# Editing a minibinder against a Ruminococcus DUF4375 protein

The target is a DUF4375 domain-containing protein from Ruminococcus, possibly just one domain of it.

Target sequence: MNSIWNDYKEDLLEKEYLDAEEIFIAVFSETYRHTSPNAKLFTDLYNWYTCGIEDGMYQFFEFEYRTIDSLSDLGRVVKTYLGDSAYDCFQKCITTLMPLVYSDSPDSAAIDEISESMDAFFTKNEKALLHGIKIYLLEEGDKIAAEIGW

Starting binder: MLKRFLDEQSLDELLEKVVEFANEFSLSDRVAYLRFVIYFIKRLLRRLNSSPDPGDYKDLIEALEEALEFLKDLKDEVKEEYRIERRRERR

Predicted complex (target, then binder):
Amino acid sequence: MNSIWNDYKEDLLEKEYLDAEEIFIAVFSETYRHTSPNAKLFTDLYNWYTCGIEDGMYQFFEFEYRTIDSLSDLGRVVKTYLGDSAYDCFQKCITTLMPLVYSDSPDSAAIDEISESMDAFFTKNEKALLHGIKIYLLEEGDKIAAEIGW
Amino acid sequence: MLKRFLDEQSLDELLEKVVEFANEFSLSDRVAYLRFVIYFIKRLLRRLNSSPDPGDYKDLIEALEEALEFLKDLKDEVKEEYRIERRRERR
């Protein structure tokens, strides 16, 4: 049986993490509109990653955090597939950065300091994070594909 | 479908599709989508600039850099619009 997802999965098996980004983009373009649990989980993960790489982690809390379906599932995926260092960064986002960003009296200097250290983490670990996202799609992508009709 | 989309090098068609698709979203979702497209273009530029002879792609690289600037400006406009609406709702 030929399916869009079977084609992408074959490509993922063959591609290194840097070359897999076109597949991440294709998956994100479809999951972005979905509220189904596994599709939404990929959207939430990829938003976290791309916020960290592109806009800075405080943007995640400004624009994306309110729409996260399951914080515990997101943490599970980060820990399982992106690694302990990524999970430590994720935990710091939730336990330290989030309360500062959502404070009634935001401490800009504290936010900037923590955000800069997180920006450095994402930049330094881009390859490892992309590799983890590839593994996540290989292991859990069938559930995502089923939900988006692939 | 992904391969057909990524093999198309018509920048004007890409930008038109991005803007049309982005306009279907809420402001915050539009920010996320534009961020994603910007990231993709940056990765493509990295590949082209790392090729054995980047001069073969000079016109494409320049067009992509201009598209990148346009999309960054658009994202900033959408972010500001979202922030204005958030301030109004908090009132």

Every structure and outcome here reflects a model's prediction of the interface, with nothing measured in a lab.

## A to Q at position 32, Y to F at 33, R to W at 35, K to R at 79

The predicted effect of these edits is much weaker binding. In the starting binder, positions 32 and 33 rest against target Y32, while R35 and K79 form salt bridges to target D55, with R35 also reaching E64. The variant has no reliable pose, so blame is hard to assign. The start remains the running best.

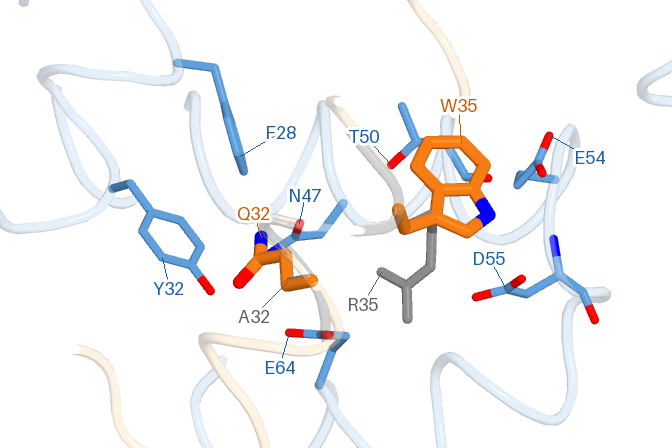
R to W at 35 and A to Q at 32, overlaid on the earlier pose near target Y32, D55 and E64, with old side chains gray, new ones orange and target residues blue. Here and below, any dashes link polar atoms that lie close in one sampled model; the text follows the consensus of the predictions, so the two can differ.

## R to E at position 35

Against the running best, this variant loses heavily on predicted affinity and is dropped. Binder R35, on helix 2, lies along target T50, C51 and E54 and pairs with D55 and E64. Glutamate brings a negative charge to that acidic patch, which probably explains why no convincing pose emerges.

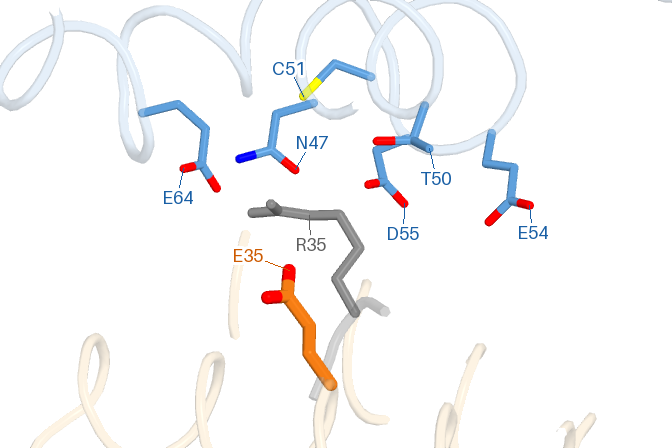
R to E at 35, near target E54, D55 and E64.

## A to P at position 32

Once this edit is made, the modelled interaction is strengthened. Alanine touches target Y32, whereas proline packs against F63 and E64. Binder F36 also gains target Y46, though binder Y82 loses a hydrogen bond to the target's E62 backbone. Proline is often tolerated near the start of a helix, and its compact ring may fit this surface better. This becomes the running best.

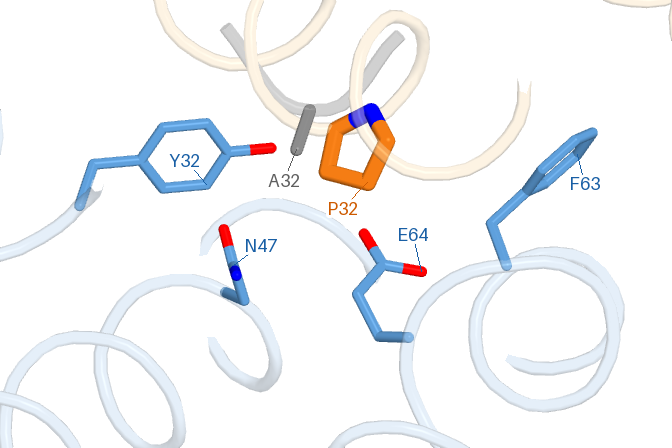
A to P at 32, with target Y32, F63 and E64.

## M to G at position 1, F to I at 25, R to K at 83, R to E at 86

Should these edits be adopted, the target is expected to be held more weakly. Binder E86 turns a like-charge encounter with target R66 into a salt bridge. However, G1 lets go of target E22, I25 only grazes target Y32, and K83 loses arginine's bridge to target E62. Binder K79 also loses its bridge to D55. The losses seem to outweigh the gain, and the edits are discarded.

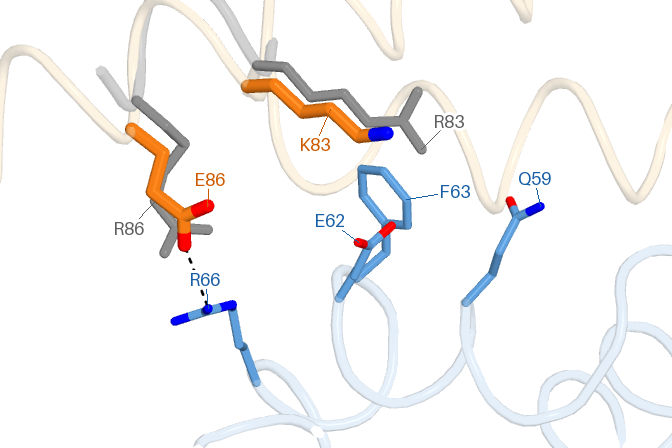
R to E at 86 and R to K at 83, near target E62 and R66.

## R to K at position 35, R to M at 47, K to Y at 79, Y to F at 82

If these edits are made, the binder is predicted to bind far worse, so none is kept. No dependable pose forms. Lysine preserves the charge at 35 but lacks arginine's broad, forked tip, which may be needed to span target D55 and E64. Tyrosine at 79 also removes a charged partner for D55, so lysine cannot be judged alone.

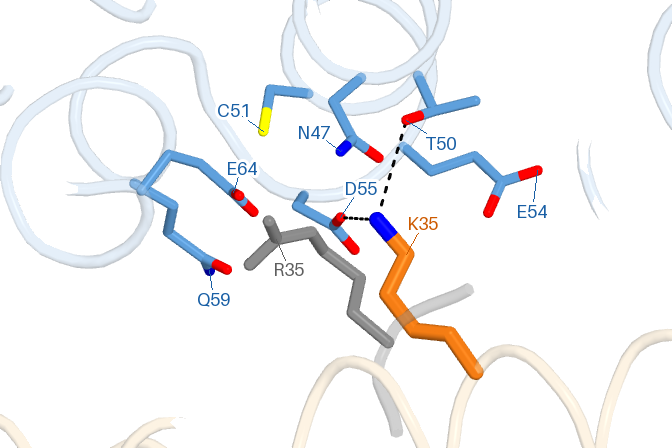
R to K at 35, near target D55 and E64.

## M to G at position 1, F to H at 21, I to V at 38, R to E at 47

The predicted effect of this set is stronger binding. On binder helix 1, histidine keeps phenylalanine's packing against target R33 and adds a hydrogen bond, as its polar ring allows. Binder R83 also gains packing on target E62. G1, V38 and E47 make little or no contact. Histidine is a plausible contributor, though it is not tested alone, and all four edits enter the running best.

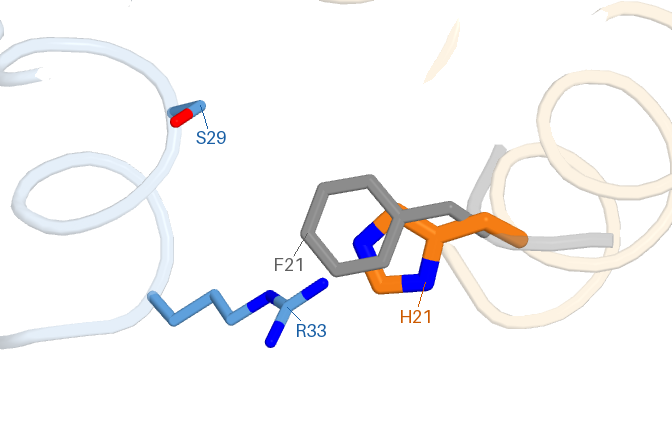
F to H at 21, beside target S29 and R33.

## L to I at position 2, Y to F at 39, R to Q at 46, Y to F at 82

Against the running best, this variant loses badly on computed affinity and is set aside. Binder F39 retains tyrosine's packing but, without the hydroxyl, loses hydrogen bonds to target E21 and Y49. Q46 gives up a salt bridge to target E126. I2 adds a backbone hydrogen bond to target E22, and F82 still meets F63. The missing polar contacts may account for the drop.

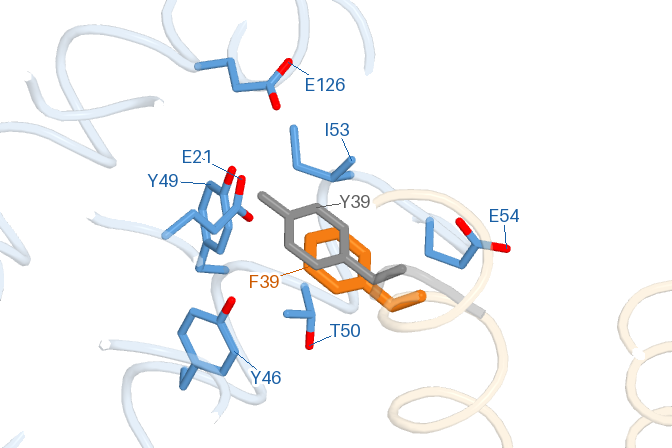
Y to F at 39, among target E21, Y49, T50 and I53.

## R to Y at position 35

Once this edit is made, the predicted interaction is severely undermined, and no trustworthy pose remains. Tyrosine is large and can hydrogen bond, but cannot replace the salt bridges to target D55 and E64. Bulk appears insufficient here, and arginine stays.

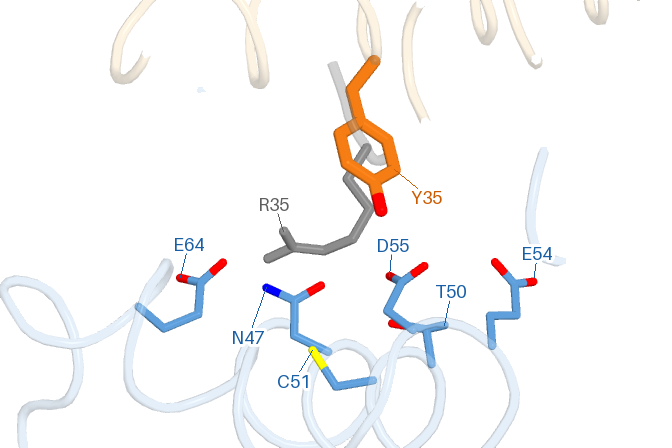
R to Y at 35, near target T50, D55 and E64.

## P to R at position 32, Y to Q at 33, R to F at 46, R to Y at 86

Should these edits be adopted, the target is predicted to be held about equally tightly. The pose shifts. Binder R32 bridges to target E64 but approaches the like-charged target R33, and binder Q33 trades target Y32 for F28. F46 loses the bridge to target E126, while Y86 hydrogen bonds to target R66. Gains and losses seem to cancel, and the running best stands.

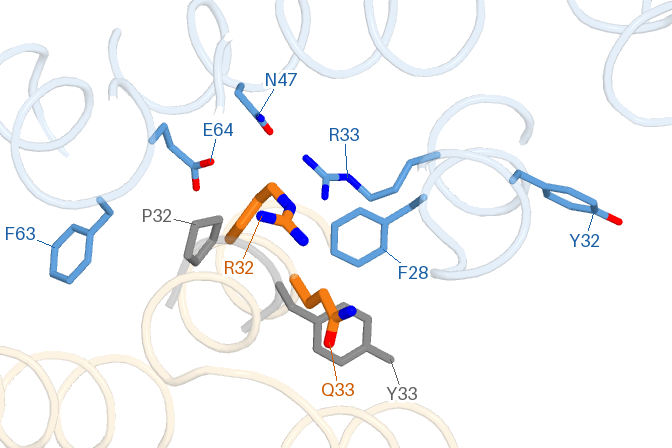
P to R at 32 and Y to Q at 33, near target F28, Y32, R33 and E64.

## G to R at position 1, R to Y at 35, F to Q at 36, Y to I at 82

If these edits are made, the binder is expected to bind much worse, and they are dropped. The model finds no credible pose. Binder F36 normally packs against target I25, F28 and Y46, and Y82 against F63. Since tyrosine at 35 does similar damage alone, we learn little about the other edits.

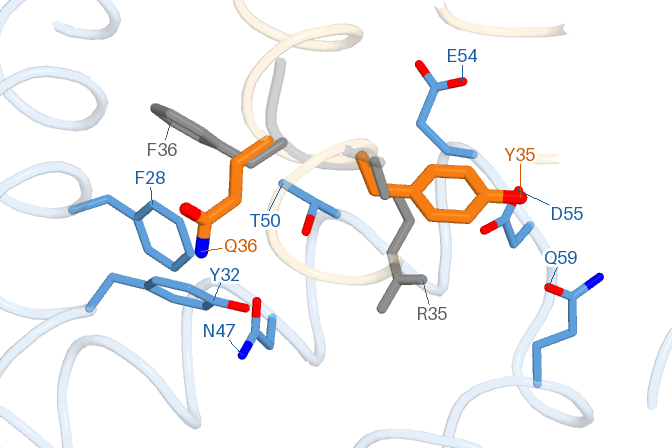
R to Y at 35 and F to Q at 36, overlaid on the earlier pose near target F28, T50 and D55.

## Y to R at position 33

The computed effect of this edit is weaker binding, so tyrosine stays. Binder Y33 packs against target Y32 and makes a backbone hydrogen bond with it, whereas arginine meets F28 instead. Binder H21 and P32 also lose packing against target R33 and F63, respectively. The aromatic ring may help seat this pose.

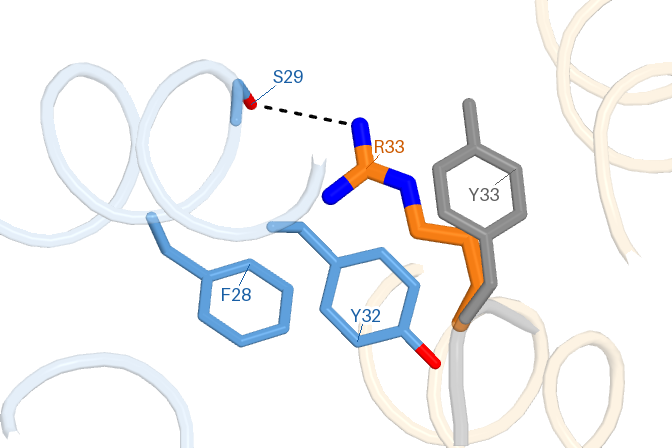
Y to R at 33, with target F28, S29 and Y32.

## R to S at position 35

Against the running best, the serine variant falls far behind on predicted affinity and is rejected. It yields no settled pose. Short and uncharged, serine presumably replaces neither arginine's packing along target T50 and C51 nor its bridges to D55 and E64.

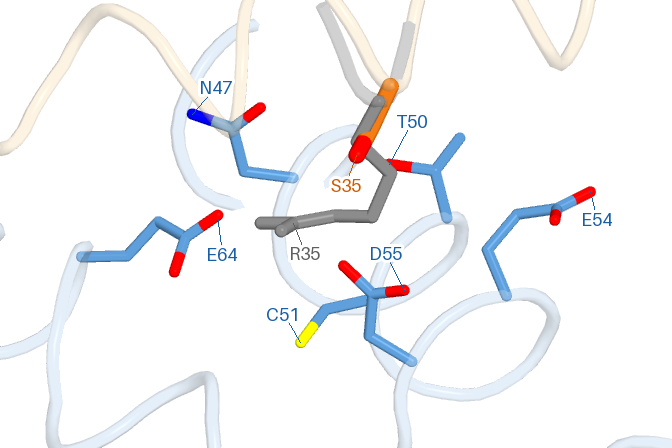
R to S at 35, overlaid on the earlier pose near target T50, C51, D55 and E64.

## P to E at position 32, R to K at 43, K to R at 75, K to G at 79

Once these edits are made, the modelled interaction is sharply undermined, and none carries forward. In a shifted pose, binder E32 hydrogen bonds to target N47 but sits near the acidic D44 and E64. K43 keeps the bridge to target E21 and loses E126. Positions 75 and 79 both release target D55. Added repulsion and lost charge pairs probably combine.

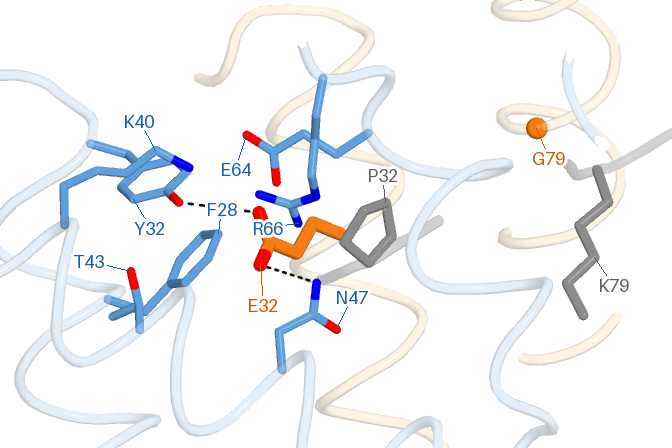
P to E at 32 and K to G at 79, with target F28, N47 and E64.

## F to A at position 5, R to P at 35, F to R at 36, K to H at 79

Should these edits be adopted, the target is expected to be held far more weakly, so they are left behind. The pose moves, and binder R36 finds a salt bridge to target E30 and a hydrogen bond to N47. But P35 and H79 make none of the old bridges to target D55 and E64, and A5 loses a faint contact. Losing R35 is the likeliest cause, and proline may also strain the helix.

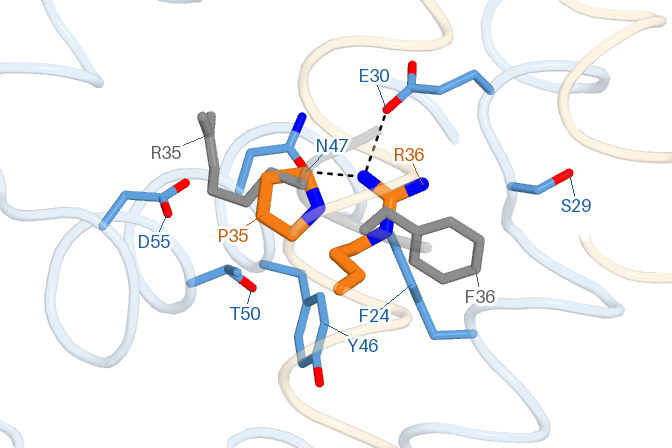
F to R at 36 and R to P at 35, among target E30, Y46, N47 and D55.

## F to K at position 36, P to A at 54, K to H at 75, R to I at 86

If these edits are made, the binder is predicted to bind better, giving a new running best. Binder K36 leaves target I25 and F28, lays its stem against Y46 and T50, bridges to E30 and hydrogen bonds to N47. As the pose shifts, binder R35 gains hydrogen bonds to target T50 and the N47 backbone. I86 packs against target R66, H75 gives up the D55 bridge, and A54 makes no lasting contact.

K36 resembles the previous variant's R36, but here R35 survives. That suggests a positive charge suits position 36 when R35 is present, although no single edit can claim the gain.

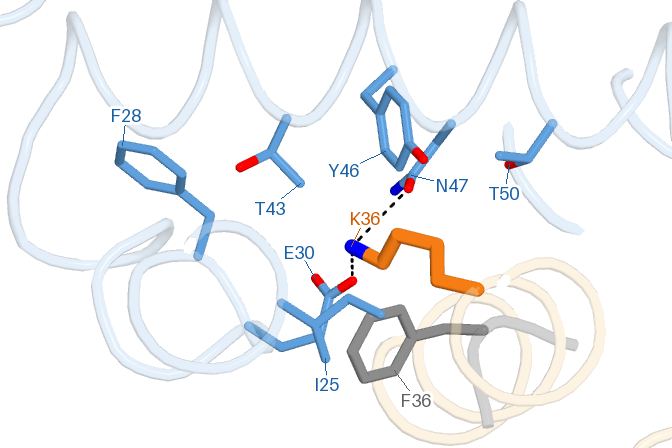
F to K at 36, with target E30, Y46, N47 and T50.

## R to V at position 43

The predicted effect of this edit is that binding gets neither stronger nor weaker. Binder R43 packs against target Y17, L18 and L130 and bridges to E21 and E126, while valine only brushes E126. The contacts do not explain the tie. The running best keeps arginine.

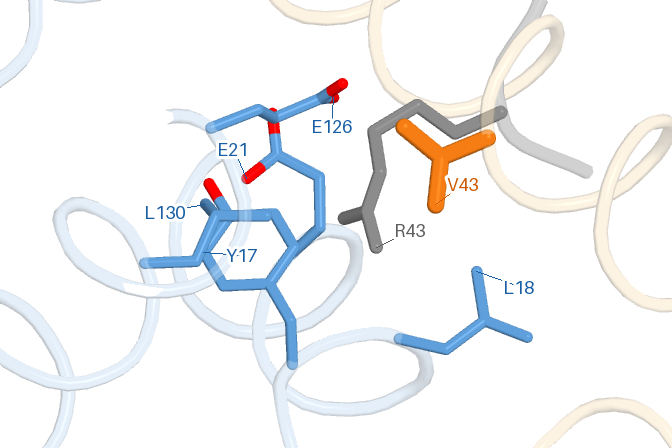
R to V at 43, near target Y17, L18, E21, E126 and L130.

## The final design and what this target favors

The overall best is the variant that introduces K36, with a confidently modelled interface and far better predicted binding than the start. It carries G1, H21, P32, K36, V38, E47, A54, H75 and I86.

Final binder: GLKRFLDEQSLDELLEKVVEHANEFSLSDRVPYLRKVVYFIKRLLRELNSSPDAGDYKDLIEALEEALEFLKDLHDEVKEEYRIEIRRERR

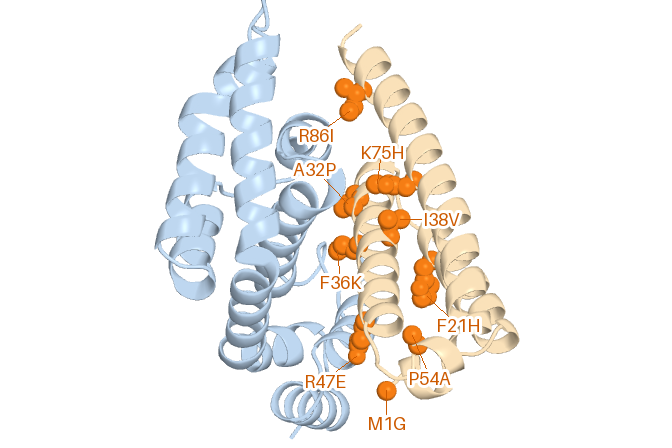
The final complex, with the target pale blue, the binder pale orange and side chains changed from the start as orange spheres.

Above all, the predictions favor arginine at binder position 35, paired with target D55 and E64. Every variant replacing it fares far worse. Nearby on helix 2, they favor proline at 32 over alanine, and tyrosine at 33 over arginine. With support only from combined edits, they also favor lysine at 36, facing target E30 and N47, and tyrosine at 39, whose hydroxyl can bond to target Y49 and E126.

On binder helix 3, K79, Y82 and R83 cover target Q59, E62 and F63. Every variant that changes one of them is predicted to bind more weakly, though always with other edits present. Binder positions 43 and 46 appear more forgiving, since each loses its salt bridges in a variant that ties.

Overall, the predictions favor long, positive side chains facing the target's acidic residues, flanked by ring packing. They argue against acids near target D55 and E64, and against giving up R35 for contacts elsewhere.